Designing a minibinder against a tail assembly chaperone

The target is a tail assembly chaperone: MTNNVFTLQALREETKKQFEPFAIKLSDGSQCELKSTLRLSKEDRKTVKDSIDALSKMDYEDDSPEGLDKVVEIISKIFYAVADKPAKLLSDLHDDDKHIQVALMTKVLNAWIEDTEAGEA

The starting design is a 63-residue minibinder: SEERKFLRTLKNDFQYIAAFVNFFDYLLENAGKYTDKEAAQAYRDHKARATAEYNRELAKILA

The predicted pose of the binder on its target:
Amino acid sequence: MTNNVFTLQALREETKKQFEPFAIKLSDGSQCELKSTLRLSKEDRKTVKDSIDALSKMDYEDDSPEGLDKVVEIISKIFYAVADKPAKLLSDLHDDDKHIQVALMTKVLNAWIEDTEAGEA
Amino acid sequence: SEERKFLRTLKNDFQYIAAFVNFFDYLLENAGKYTDKEAAQAYRDHKARATAEYNRELAKILA
């Protein structure tokens, strides 16, 4: 109940968790780490923010192939800003069915965001 | 129909993600104005509101 308020050590441990990266295990057994937003440079944080804003404002009623290609492009830009192994991560998320590829990339992005928010609490 | 449902779900996902990213950015820009307890409560309240909106929109998509 009072762990965050209870002791300075508990507060220190909670603060350190906010800076811990999100980790995902790749198909080759290696680990890819995505930085906490608290560890991003101002440039990388701006890249992430601008990219997510662009994704949220896109016209999804256009179901052309170029629309999904744009989603892949924008999410890839985020991963290059935050992941230690972005090329390997993207290779693992690739699928010939672009709907599956986008869904996988979005799930990783969502998991990263949720983990960062959990670290903040 | 299937394609439109997928695209609407995708939009809902990104709007949900954007709500968290914008809230994180707000907290970082306002660091020091809140105690840790106040920030934790604000985060829980924001998450509850964003999750409710996400679920409400998802229900419309699946209906």

The site is largely helical. The binder's first helix lies along a hydrophobic strip that includes target Ile52, Leu55, Val71, Ile75, Val102, Leu109 and Ile113, plus Tyr60 from a loop. Charged target residues such as Arg45, Lys49 and Glu117 border it, and the binder's second helix reaches only the edge. All structures and outcomes here are computed predictions, not measurements. Each step mutates the baseline, the best binder so far.

With Ile17→Ser, predicted binding weakens. Ile17 rests against target Ile52, Leu109, Asn110 and Ile113, while the variant cannot be placed reliably. A small polar serine probably covers this greasy patch poorly.

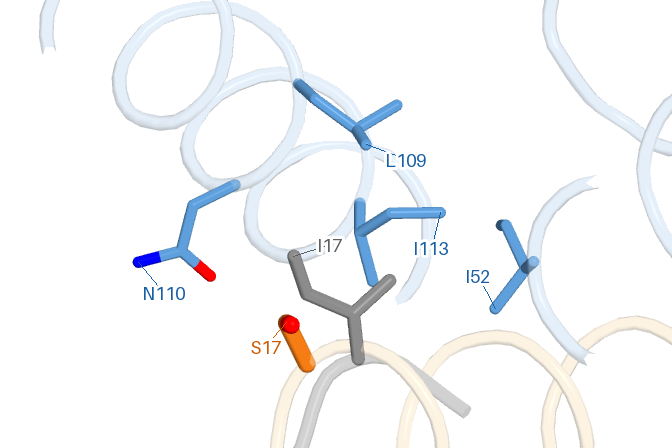
Ile17→Ser laid onto the baseline pose, with the old side chain gray, the new one orange, and target Ile52, Leu109, Asn110 and Ile113 blue. Dashes in these pictures mark polar contacts in a single prediction; the description keeps to bonds found in a majority of the models.

The Leu27→Lys variant is predicted to bind about equally well and is set aside. Leu27 has no lasting target contact and the lysine only grazes target Glu120, suggesting a peripheral position.

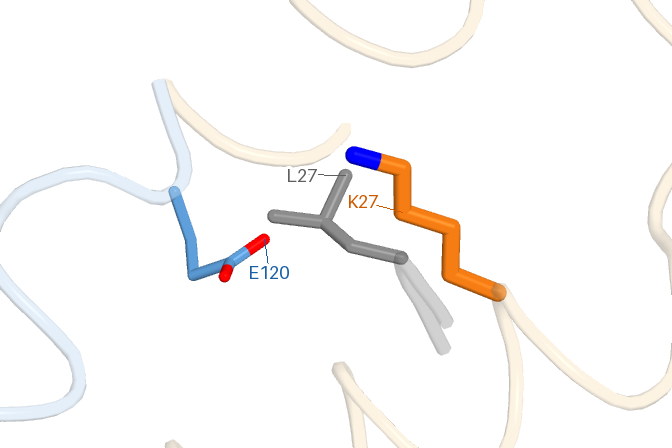
Leu27→Lys beside target Glu120.

The prediction for Ile17→Met with Leu28→Arg is a gain, and both enter the baseline. Methionine, flexible but still hydrophobic, keeps contact with target Leu109, Asn110 and Ile113. Arg28 replaces packing against target Arg45 with a nearby like charge, and binder Asp25 loses its salt bridge to that arginine. These contacts do not explain the gain.

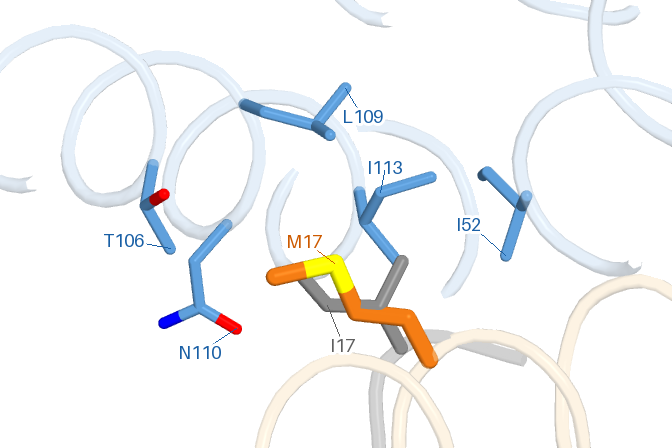
Ile17→Met among target Ile52, Leu109, Asn110 and Ile113.

With Phe14→Asn and Ala18→Tyr, modelled binding weakens sharply, leaving no dependable pose. Phe14 nestles among target Leu55, Ser56, Tyr60, Val71, Ile75 and Thr106, a mostly nonpolar pocket that asparagine is unlikely to fill. Tyrosine may also crowd target Ile52 and Ser56, which Ala18 just brushes.

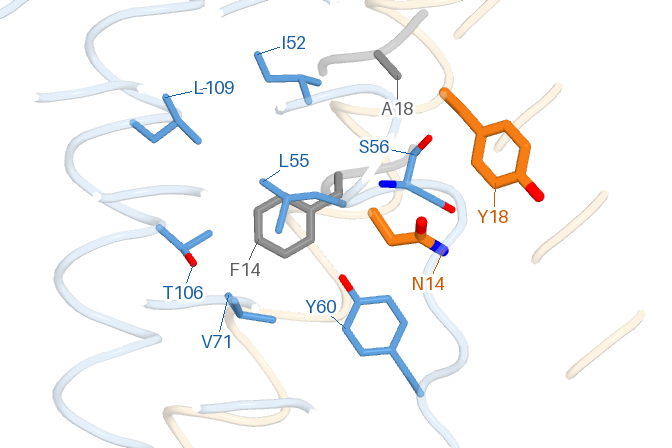
Phe14→Asn and Ala18→Tyr laid onto the baseline pose, near target Ile52, Leu55, Ser56, Tyr60 and Val71.

The variant with Leu7→Ala and Ala18→Glu is expected to bind far worse, and its placement is uncertain. Alanine probably cannot reach target Tyr60 as Leu7 does, while glutamate would bring a charge near target Ile52. Either could be responsible.

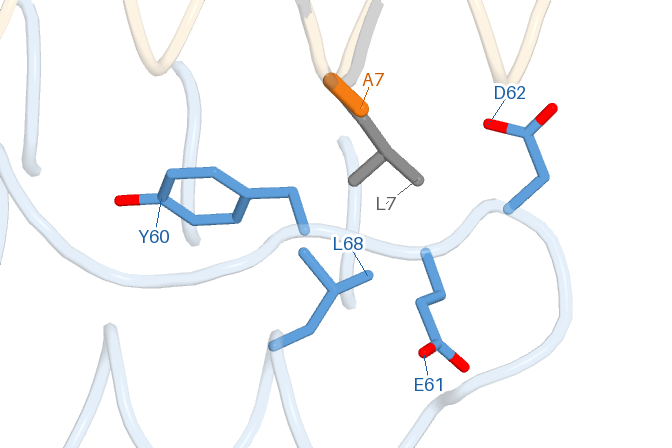
Leu7→Ala near target Tyr60, Glu61, Asp62 and Leu68.

The computed result for Ser1→Thr with Phe6→Leu is a large loss, again without a trustworthy pose. Ser1, at the binder's tip, only skims target Asp62, whereas Phe6 lies against target His99 and Val102. Losing the ring seems the likelier cause, though this step does not isolate it.

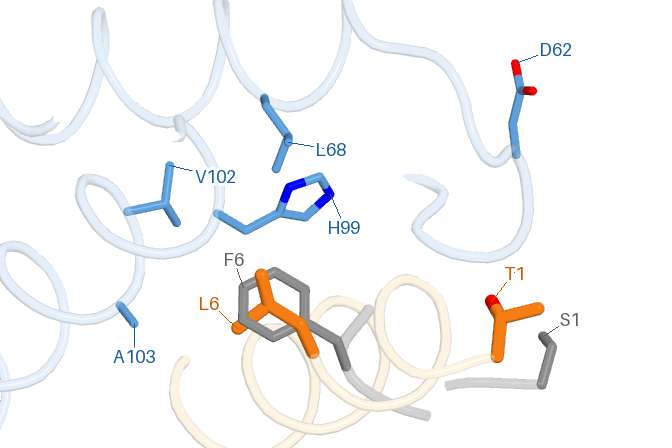
Phe6→Leu and Ser1→Thr with target Asp62, Leu68, His99 and Val102.

With Val21→Phe, predicted binding holds steady, so valine stays. Val21 leans on target Lys49, while the larger ring reaches target Thr37, Val48, Ile52, Trp112 and Ile113. Touching more of the target does not necessarily improve a design.

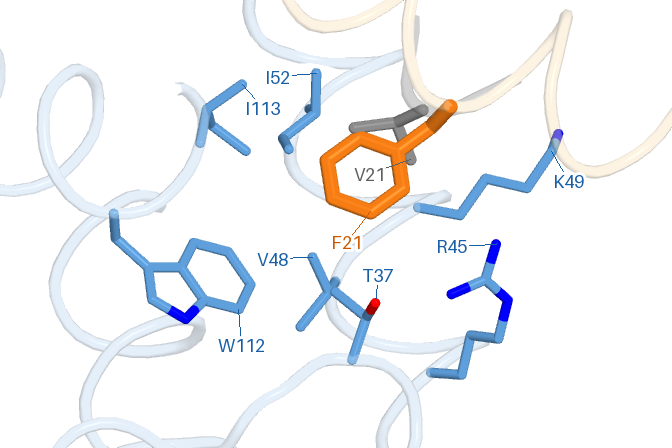
Val21→Phe among target Thr37, Val48, Lys49, Ile52, Trp112 and Ile113.

The variant with Arg4→Lys and Ala18→Val binds about equally in the model and is not kept. Lysine gives up Arg4's salt bridge to target Asp62, while valine sits more firmly on target Ile52 than alanine does. The effects may cancel, or both may be small.

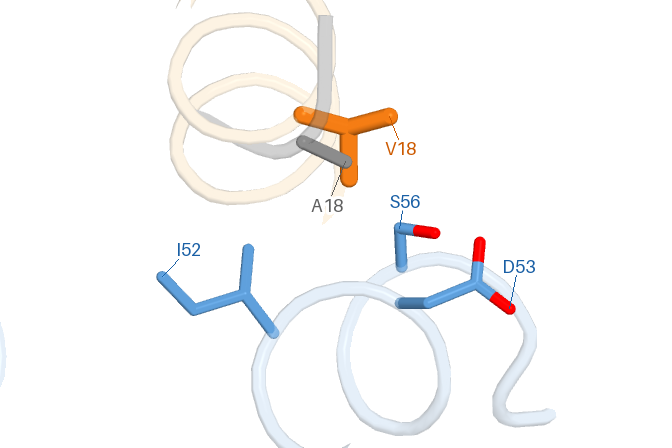
Ala18→Val beside target Ile52, Asp53 and Ser56.

The prediction for Phe6→Ser with Ala18→Ile is a large loss, with no reliable placement. Serine is unlikely to replace the ring's packing against target His99 and Val102. Since the similar valine appears tolerated at position 18, suspicion falls on position 6, although isoleucine's extra bulk could contribute.

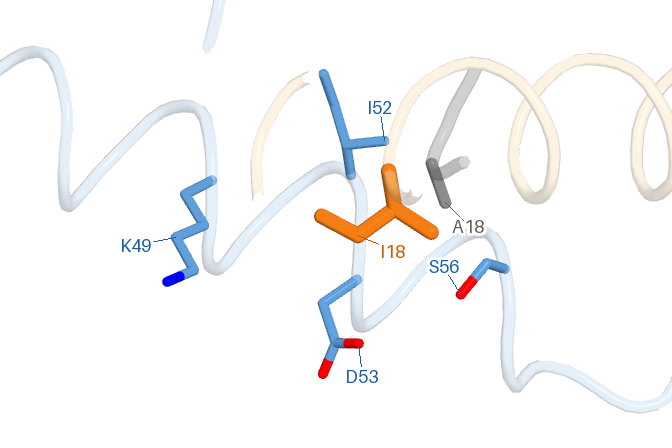
Ala18→Ile near target Lys49, Ile52, Asp53 and Ser56.

With Phe24→Gln, predicted binding improves, and the mutation joins the baseline. The phenylalanine lies against target Glu117 and Glu120, whereas glutamine lightly touches target Thr37 and Glu117. A polar amide probably suits this acidic rim better than a ring that shields charges from water.

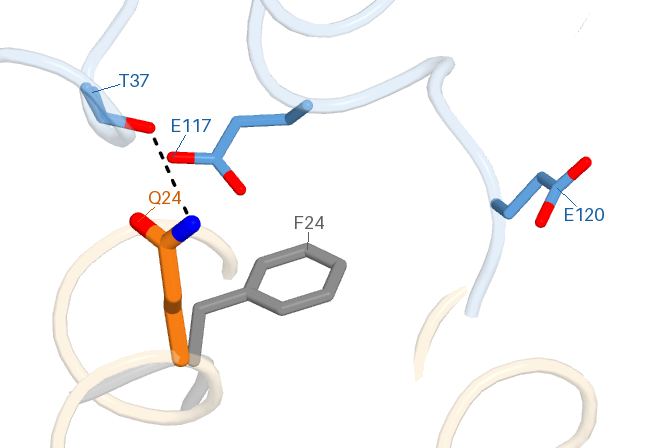
Phe24→Gln with target Thr37, Glu117 and Glu120.

The Tyr16→Asn variant is predicted to bind far worse and has no convincing pose. Tyr16 both lies against target Glu114 and hydrogen-bonds to it. Asparagine can also donate hydrogen bonds, but presumably lacks the reach and broad surface needed here.

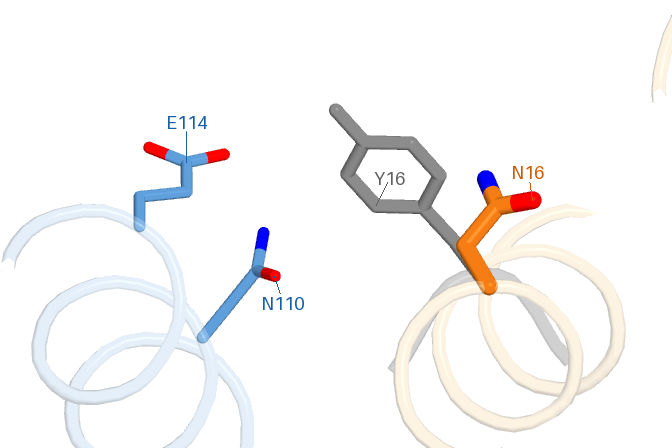
Tyr16→Asn beside target Asn110 and Glu114.

The computed result for Phe20→Leu with Asp36→Lys is a large gain, and both are carried forward. Phe20 merely grazes target Glu117, but leucine settles onto target Ile113, a natural hydrophobic partner. On the second helix, Lys36 brushes target Thr15 and Gln18, where aspartate has no stable contact. Binder Phe6 and Val21 also gain packing with target Leu68 and Ile113 respectively, and binder Arg28 hydrogen-bonds to target Thr37. The whole helix may sit better, though the credit cannot be divided.

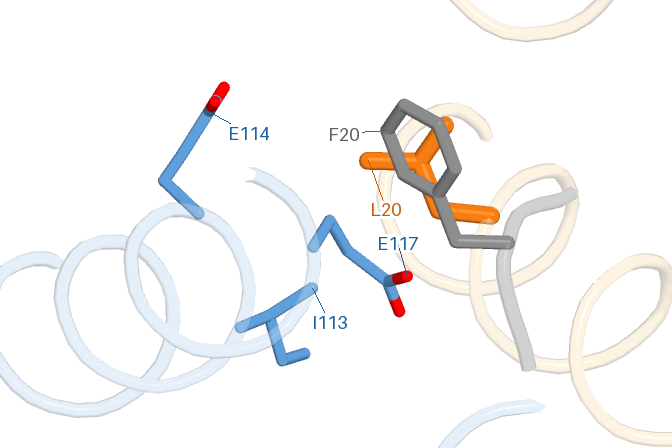
Phe20→Leu near target Ile113, Glu114 and Glu117.

With Glu3→Asn and Phe6→Leu, modelled binding weakens greatly. Asn3 still touches target His99 but loses the hydrogen bond to it. Leu6 also keeps that histidine contact while giving up target Leu68 and Val102, suggesting that leucine cannot span this patch.

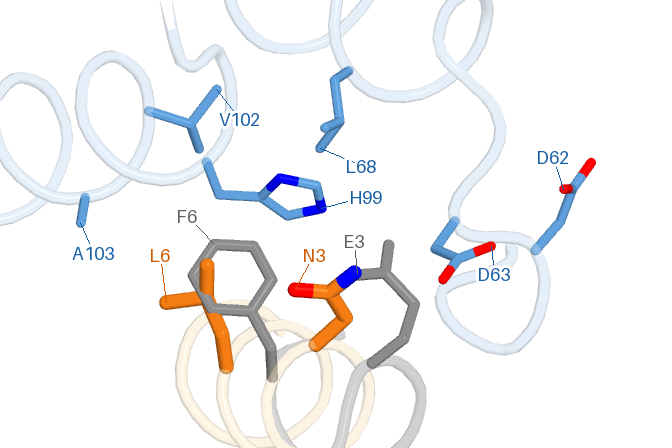
Glu3→Asn and Phe6→Leu with target Asp63, Leu68, His99 and Val102.

The variant with Leu20→Tyr and Gln24→Phe is expected to bind far worse. Position 20 trades target Ile113 for Glu117, and Phe24 returns to target Glu117 and Glu120. Binder Tyr16 and Arg28 lose their hydrogen bonds too, so rings on the acidic rim may unsettle their neighbours.

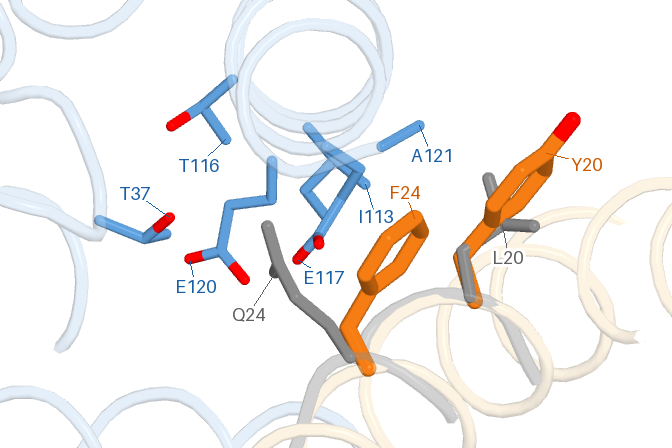
Leu20→Tyr and Gln24→Phe near target Thr37, Ile113, Glu117 and Glu120.

The prediction for Leu10→Gln with Tyr43→Arg is a large loss. Leu10 sits among target Tyr60, Val102 and Thr106; glutamine keeps the valine and hydrogen-bonds to the threonine but loses the tyrosine. On the second helix, position 43 shifts from target Glu117 to Glu120. The new hydrogen bond may be poor compensation for hydrophobic packing, although either mutation could matter.

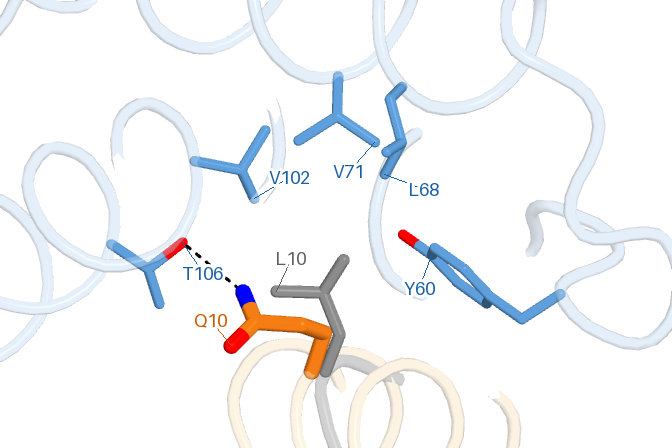
Leu10→Gln among target Tyr60, Leu68, Val71, Val102 and Thr106.

With Ala18→Arg and Arg44→Lys, predicted binding holds steady, and the baseline stands. Arg18 turns alanine's faint contact with target Asp53 into a salt bridge. However, it approaches the like charge of target Lys57, and binder Asn22 loses its hydrogen bond to that aspartate, perhaps an even trade. Position 44 stays off the interface.

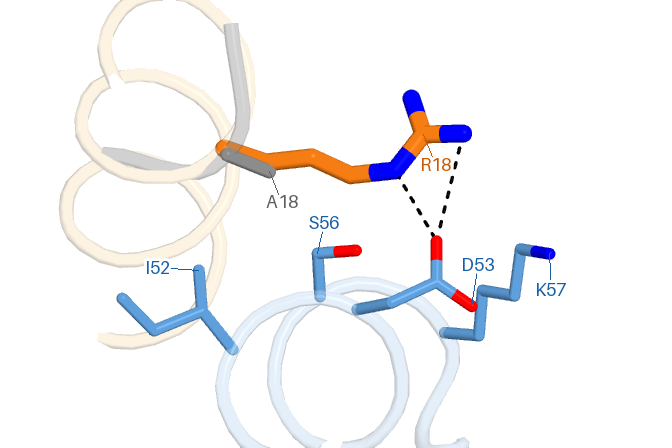
Ala18→Arg beside target Ile52, Asp53, Ser56 and Lys57.

The variant with Leu20→Asn and Tyr43→Ala binds worse in the model. Asn20 leaves target Ile113 for Glu117, while Ala43 loses the tyrosine's contact with that glutamate. Lost packing at either position could account for the decline.

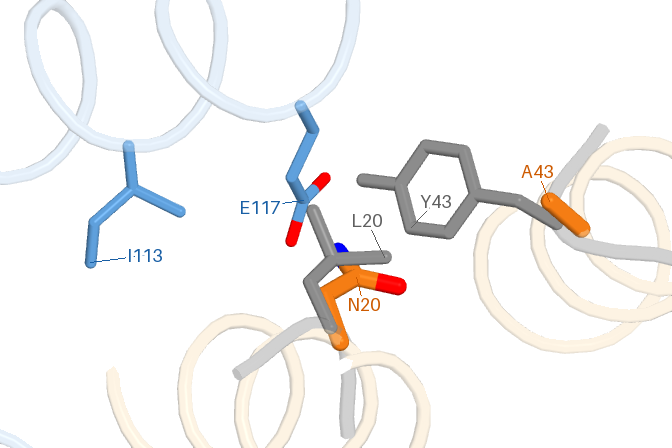
Leu20→Asn and Tyr43→Ala with target Ile113 and Glu117.

The best design overall carries Ile17→Met, Phe20→Leu, Phe24→Gln, Leu28→Arg and Asp36→Lys. Its interface is modelled with confidence, and it is predicted to bind far better than the start.

Its sequence is: SEERKFLRTLKNDFQYMAALVNFQDYLRENAGKYTKKEAAQAYRDHKARATAEYNRELAKILA

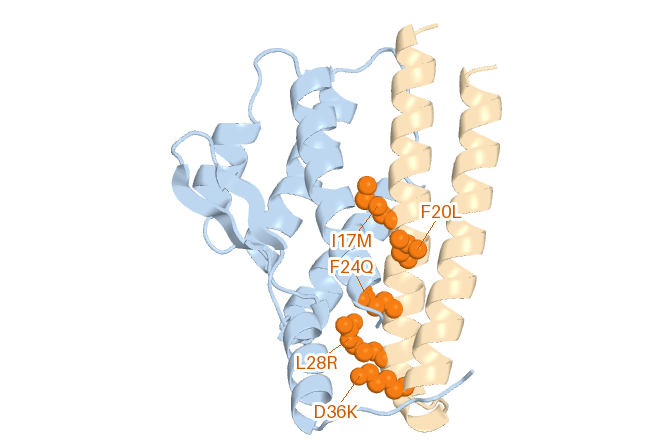
The final complex, with the target pale blue, the binder pale orange and the side chains that differ from the start as orange spheres.

The predictions favor a hydrophobic face along the binder's first helix. Phe6 covers target Leu68, His99 and Val102, Leu7 and Leu10 meet target Tyr60, Phe14 fills the central pocket, and Met17 and Leu20 meet target Ile113. Much of this evidence comes from paired mutations, so individual contributions remain inferred. At the rim, single mutations support a long aromatic hydrogen-bond donor, Tyr16, facing target Glu114, and polar glutamine over phenylalanine at binder position 24. Binder Arg28 and Lys36 belong to favored pairs, with their own value untested.

The predictions argue against shrinking the hydrophobic face, making it polar, or placing aromatic rings at binder positions 20 and 24. Extra bulk at position 21 or a new salt bridge from position 18 shows no clear benefit.